# Shaping a nanobody against a DUF732 protein

The target is a DUF732 domain-containing protein from Nocardiaceae, possibly a single domain of it: MTTVPPPAPLPPAPPAAGGIDSRSPDRIVADSGERGQRYLAALRVAGIPPTGMDAAEVLYAQGTCEALARGDARSSVLAEFDSVGTAYAQFLPMPADRIAEIYVSTAERTYC

The starting binder is a 112-residue nanobody: EVQLVESGGGLVQAGGSLRLSCVASGIDYRLPYMAWYRQPPGNERDWVATIALTVTNYADSVKGRFTVSRDNAKNTLYLQMNSLEPEDTATYYCWDGFFQIWGQGTLVTVSS

Predicted starting complex, target first:
């Protein structure tokens, strides 16, 4: 295919189920509160542009913090970010391993 | 030109199982943030499940019955659907958050 498709509209978020932990992406960003906003802002300062992926980034921080809390080696946590680093290196003048380090270190500093 | 193509939909009896596939083409790396949505007949599109790196989340209506997974070698996202109910009847869509694109959908019909 020789064309770039236009950005698809975001699907409507399902209503949160009351008393049931059924979190849509939009709900995840909302629930992260000030901590989530500080983490997202710190990512931008470190050179990761806003991409409309705030929910994904908050989930990345959550996964990082949980893995470190259970004693996973930091190198293993960084390796999980290889796909994020590879994806962003298509658009940023930044090596994929530095992108991965930014995500992990920013979560450590602001979210964990 | 990134494209998502769903497959695996069909007619299945209540209590049965079905596995949906979403093949991502036009890239040679794993997409770090993907989701499954569904649109029941005559209703709005509802969130079903998200995968962000290794972190998975599910809507409460499918938790315990559906599992999202990946095959990076085939660049494929899966949705394993077990213990299907008539209320699971819908067109299922794959979504990518990095490029914000949708697949065309695959119809799942669950008969009682």

The site is mostly helical. Target residues M53, A56, L59, Y60, F81, V84, A87, Y88 and F91 offer a largely hydrophobic surface, with E80, S83 and Q90 alongside and a polar stretch around R23. Numbering runs sequentially along each chain, without an antibody scheme.

Every structure and binding effect here comes from a model's predictions, with nothing measured. Each candidate is built on the parent sequence, the best design so far, and compared with it.

## The CDR loops on the helical face

The first candidate changes L to F at position 53 in CDR2, where the leucine rests against target Y60, F81 and V84. Predicted binding is greatly reduced. The model finds no reliable placement for the binder, so contacts cannot explain the loss.

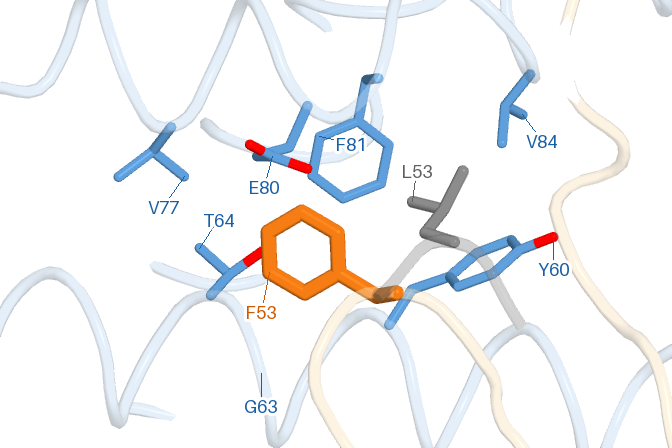
L to F at position 53 near target Y60, F81 and V84, with the old side chain gray, the new one orange and target residues blue. Throughout, dashed lines are the polar contacts of just the one model drawn; only those that persist from model to model count as bonds in the text.

In CDR3, G to Y at position 97 replaces a glycine that only grazes target M53. This sharply reduces predicted binding. The complex becomes uncertain, perhaps because the loop needs glycine's flexibility or lacks room for a ring.

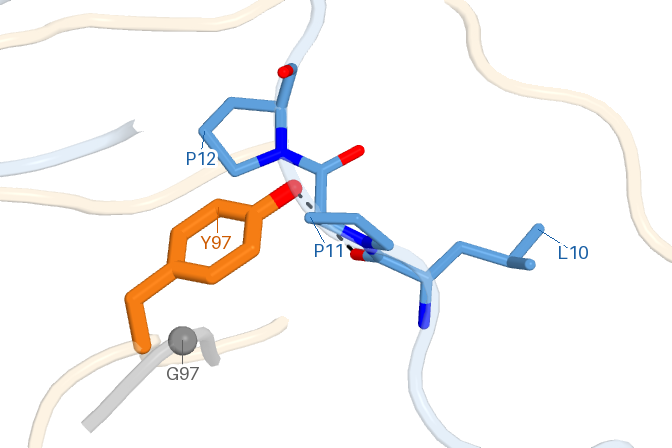
G to Y at position 97, with target L10, P11 and P12.

Next come Y to P at position 33 and T to L at position 50. Binder Y33 lies against target M53 and A56, while binder T50 brushes target P25 and L59. Predicted binding is much reduced, with no dependable pose. Proline may strain CDR1, but either mutation could be responsible.

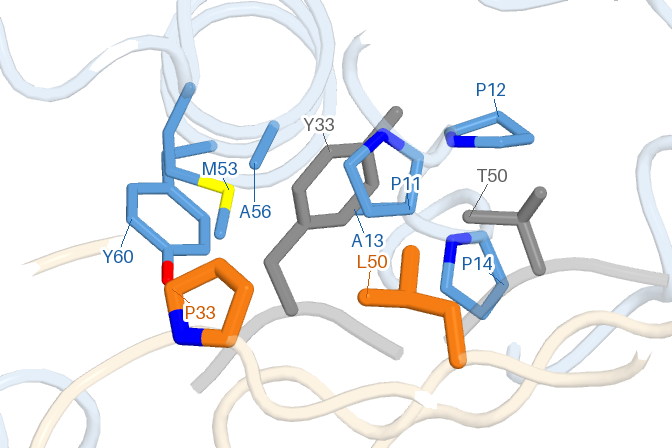
Y to P at position 33 and T to L at position 50, with target M53, A56 and Y60.

## CDR2 along target L59 and Y60

V to N at position 55 alters a residue in light contact with target L59 and G63. Predicted binding is reduced. No clear pose emerges, though a polar amide is plausibly a poorer neighbor for leucine than valine is.

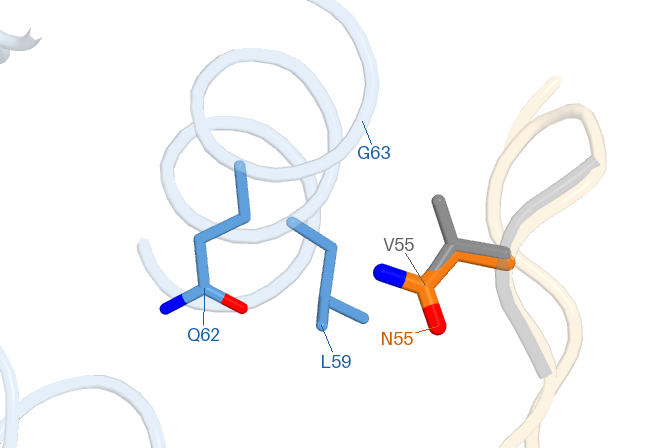
V to N at position 55, with target L59, Q62 and G63.

Nearby, binder N57 skims target R23, I28 and L59. With N to Y at position 57, predicted binding is strongly reduced. The placement is again unreliable, and the ring may simply be too large.

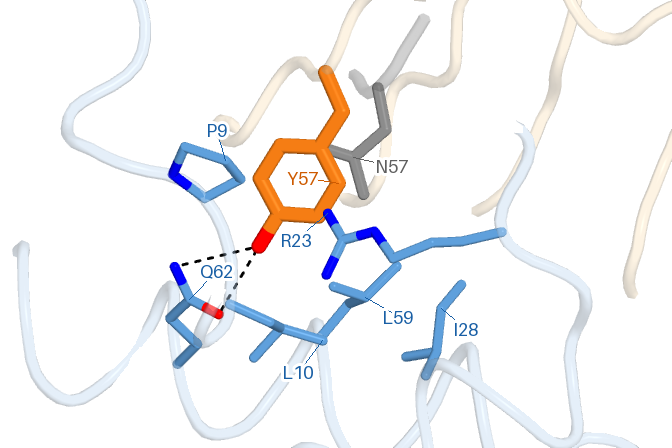
N to Y at position 57, with target R23, I28 and L59.

L to Y at position 53 revisits the leucine that meets target Y60, F81 and V84. Predicted binding is improved, and this becomes the parent sequence. The tyrosine keeps target Y60 and F81 and reaches G63 and E80, while binder T54 loses its packing against E80. Since phenylalanine fared so differently, the hydroxyl may matter, perhaps by suiting the polar rim, although no hydrogen bond is identified.

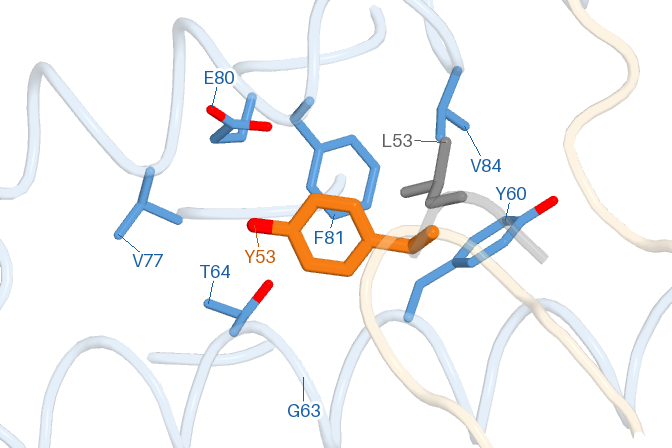
L to Y at position 53, with target Y60, G63, E80 and F81.

N to V at position 57 replaces an asparagine now just touching target R23 and L59. This improves predicted binding and is carried forward. Valine settles against target L59, suggesting that a compact hydrophobic group fits better here than an amide or a large ring.

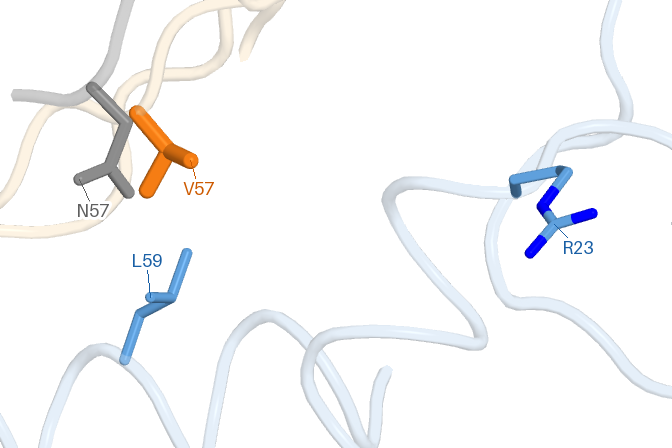
N to V at position 57, with target R23 and L59.

## CDR1 and CDR2 along the helix from target E80 to F91

In CDR1, Y to P at position 29 removes a ring lying on target A87 and Q90. Predicted binding is greatly reduced. The proline makes no lasting contact, the binder shifts, and its P32 comes off target A87. Lost packing and a stiffer backbone could both contribute.

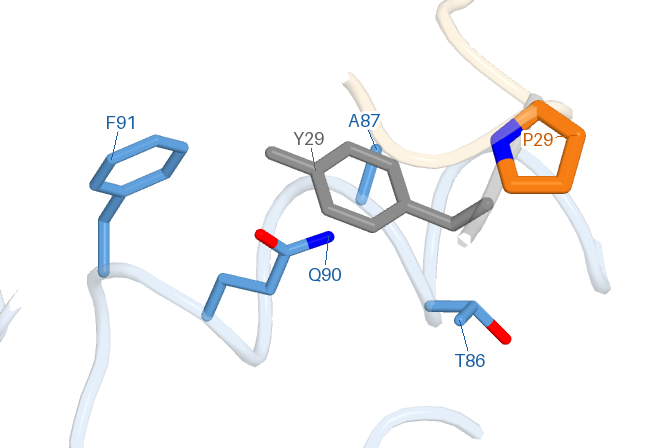
Y to P at position 29, with target T86, A87, Q90 and F91.

Y to K at position 29 puts a flexible, charged chain in place of that same ring. The reduction in predicted binding is large. Lysine only brushes target S83 and T86, and in the shifted pose binder F98 leaves target F91. The charge appears to find no partner.

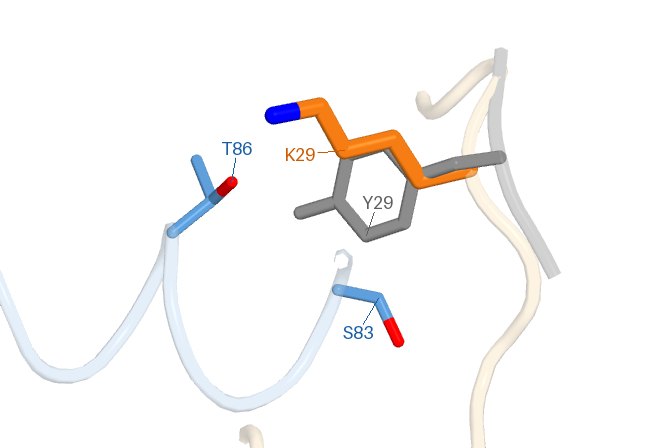
Y to K at position 29, with target S83 and T86 and the old binder overlaid on the new pose.

Y to T at position 29 offers target A87 and Q90 a short, polar substitute for the ring. Predicted binding is heavily reduced. The binder moves and threonine meets target T86 instead, apparently a poor exchange.

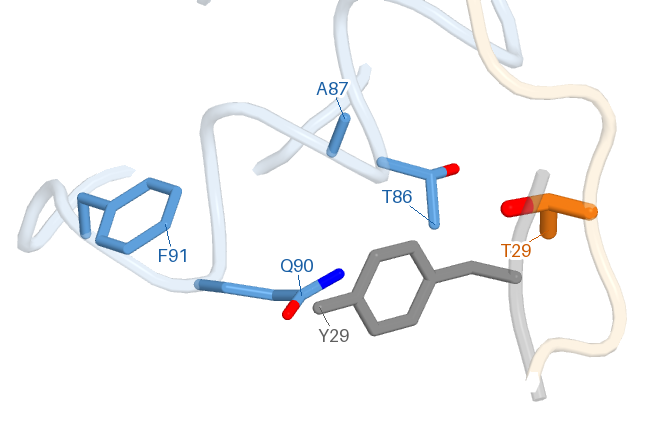
Y to T at position 29, with target T86, A87 and Q90.

A CDR2 candidate combines Y to D at position 53 with V to G at position 55. Here the tyrosine contacts target Y60, G63, E80, F81 and V84, and the valine contacts target L59 and Q62. Predicted binding is far reduced, and the model cannot settle on a pose. Both mutations remove hydrophobic surface, and aspartate might repel target E80, but their effects cannot be separated.

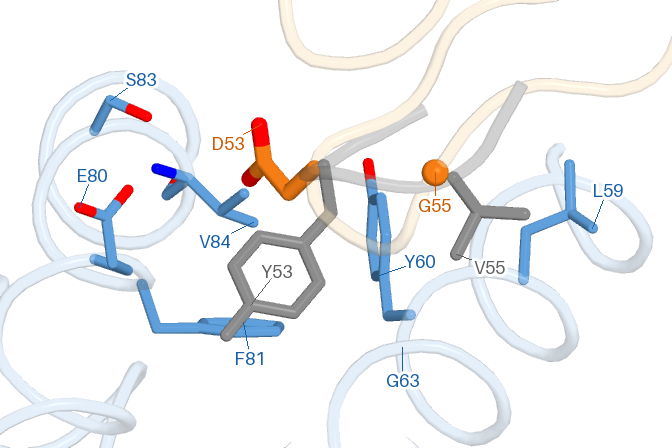
Y to D at position 53 and V to G at position 55, overlaid on the parent's pose, with target L59, Y60, E80 and F81.

Y to I at position 29 swaps the ring on target A87 and Q90 for a branched hydrocarbon. Predicted binding is reduced, though less severely than with the earlier substitutions here. The pose shifts and isoleucine holds no stable contact, so hydrophobicity alone seems insufficient.

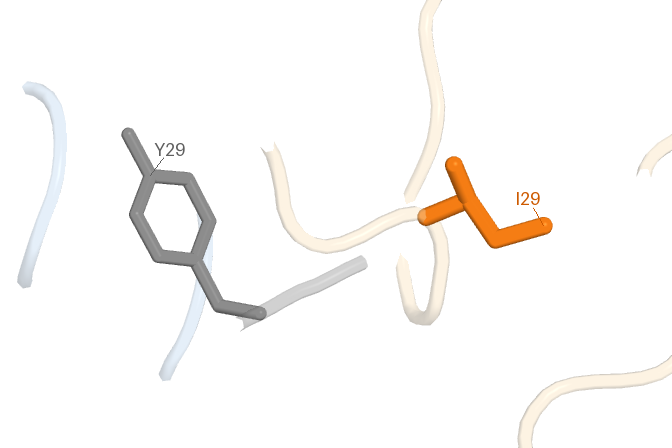
Y to I at position 29, with the old binder overlaid on the new pose and no target residue near enough to draw.

Another candidate pairs Y to L at position 53 with T to K at position 54. The tyrosine spans target Y60, G63, E80, F81 and V84, while the threonine grazes G63 and E80. Predicted binding is improved, and both mutations enter the parent sequence.

The restored leucine sits on target Y60, F81 and V84, and the lysine forms a salt bridge with target E80. As the pose shifts, binder R30 also bridges to E80 and hydrogen bonds to its backbone, while binder V55 leaves target Q62. Charge pairing is a likely contributor, though the lysine is not tested alone.

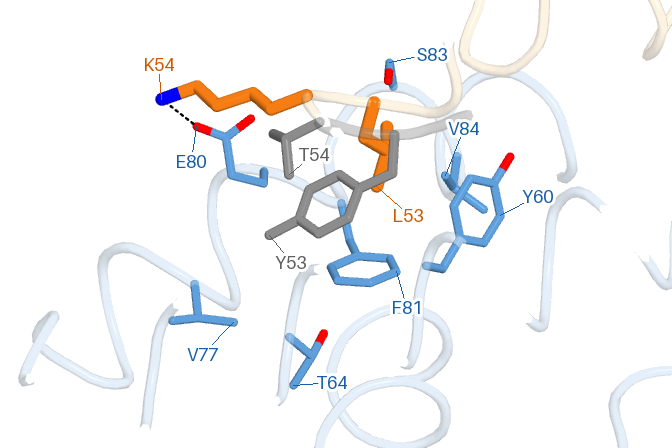
Y to L at position 53 and T to K at position 54, with target Y60, E80, F81 and V84.

## Around target M53 and A56

Y to M at position 33 comes with F to L at position 98. Both rings touch target M53, with binder Y33 also on target A56 and binder F98 on target A87, Y88 and F91. Together they reduce predicted binding steeply. Methionine meets target P25 and A56, leucine keeps only F91, and neither holds target M53. Binder W47 and V57 also lose target P25 and L59, respectively. The broad rings probably cover this patch better.

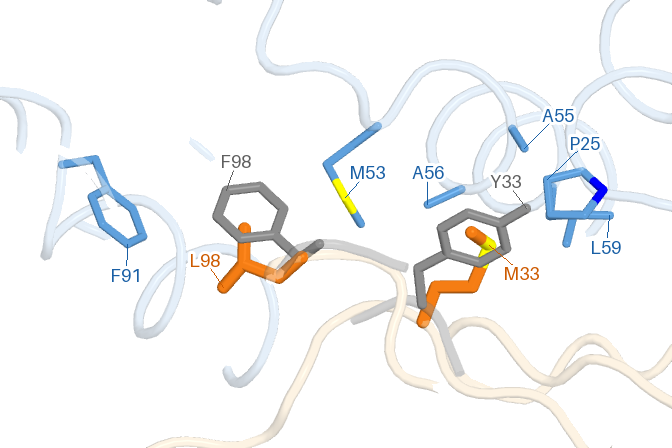
Y to M at position 33 and F to L at position 98, with target P25, M53, A56 and F91 and the old binder overlaid on the new pose.

Y to D at position 33 and V to L at position 55 change residues resting on target M53 and A56, and on target L59, respectively. Predicted binding is greatly reduced. Aspartate hydrogen bonds to target Y60 but loses M53, while leucine extends to target Q62 and G63. The shifted binder gains contacts elsewhere, yet its R30 releases target E80. The gains may not repay the cost of putting a charge on a hydrophobic patch.

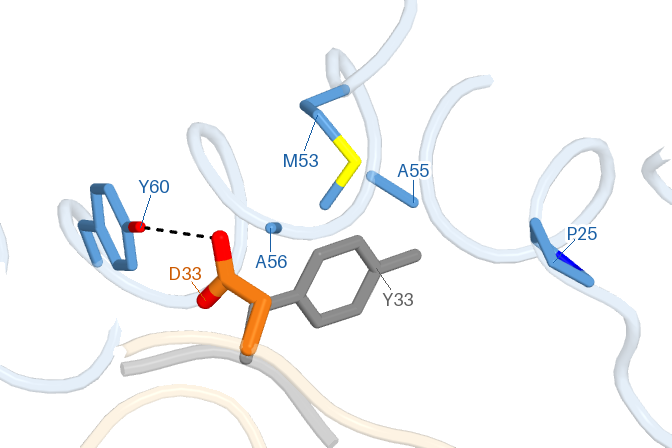
Y to D at position 33, with target M53, A56 and Y60.

Y to F at position 33 accompanies L to I at position 53, where the old residues contact target M53 and A56, and target Y60, F81 and V84, respectively. Predicted binding is sharply reduced. Both replacements keep those partners, adding target P25 and E80 in turn, but the pose moves. Binder K54 loses its salt bridge and approaches the like-charged target R70, and binder V57 leaves target L59. This rearrangement may explain the loss, whichever mutation causes it.

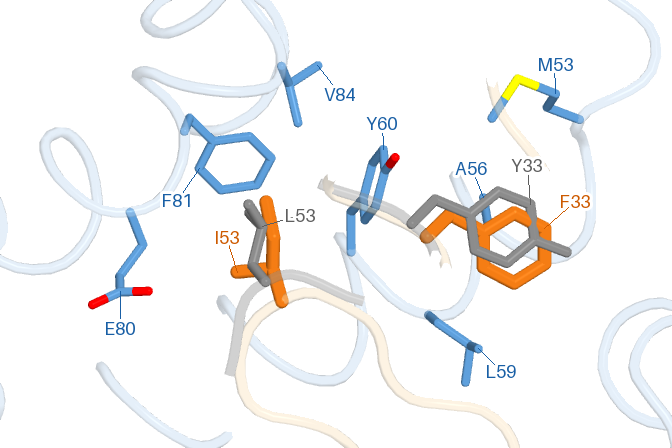
Y to F at position 33 and L to I at position 53, with target M53, A56, Y60, F81 and V84.

In CDR1, Y to S at position 29 joins P to I at position 32. The tyrosine now lies on target T86 and A87. The proline contacts target S83, V84 and A87, and its backbone hydrogen bonds to target Y60. Predicted binding is improved, and the pair is kept.

Serine hardly touches target A87, while isoleucine retains the proline's interactions and adds target M53. Binder D28 gains a backbone hydrogen bond with target Q90, and binder R30 trades target E80 for T86. Fuller packing and a freer loop may offset the missing ring, but neither mutation can take the credit alone.

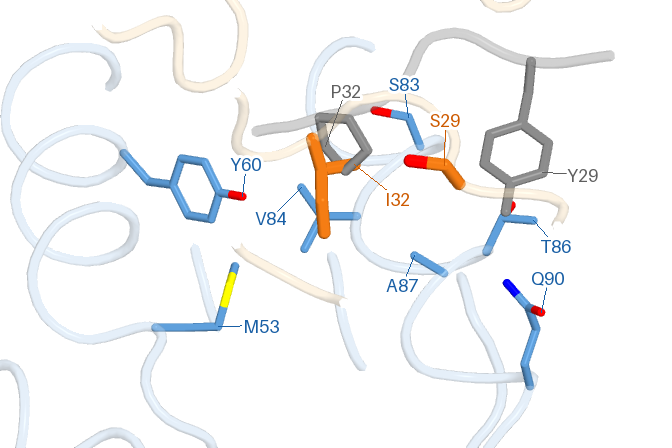
Y to S at position 29 and P to I at position 32, with target M53, Y60, V84 and A87.

## The whole interface

That candidate is the best overall, with a confidently modelled interface and predicted binding greatly improved over the start. It carries Y to S at position 29, P to I at position 32, T to K at position 54 and N to V at position 57.

Its sequence is: EVQLVESGGGLVQAGGSLRLSCVASGIDSRLIYMAWYRQPPGNERDWVATIALKVTVYADSVKGRFTVSRDNAKNTLYLQMNSLEPEDTATYYCWDGFFQIWGQGTLVTVSS

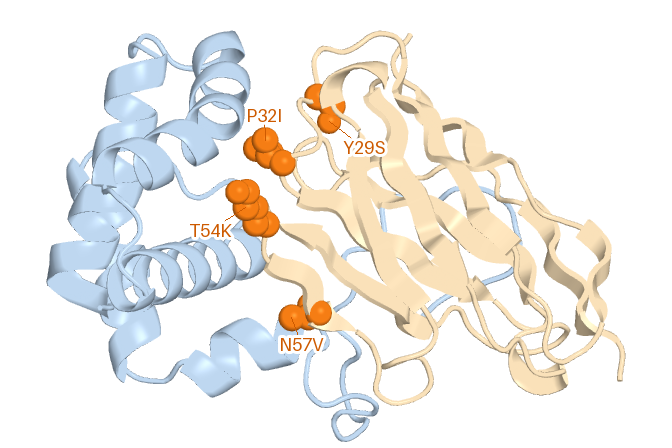
The final complex, with the target pale blue, the binder pale orange and side chains that differ from the start as orange spheres.

The predictions favor hydrophobic coverage of the helical face. Binder I32, Y33 and F98 surround target M53, with F98 extending to target Y88 and F91. Leucine or tyrosine at binder position 53 covers target Y60 and F81, and compact valines at binder positions 55 and 57 suit target L59. At the edges, the best design pairs binder K54 with target E80 and keeps framework W47 against the target stretch around R23.

They disfavor phenylalanine at binder position 53, asparagine at 55 and tyrosine at 57 or 97. Every candidate replacing binder Y33 loses ground, though always with a second mutation. Binder Y29 is best left alone unless its loop changes with it, as in the pairing of S29 with I32.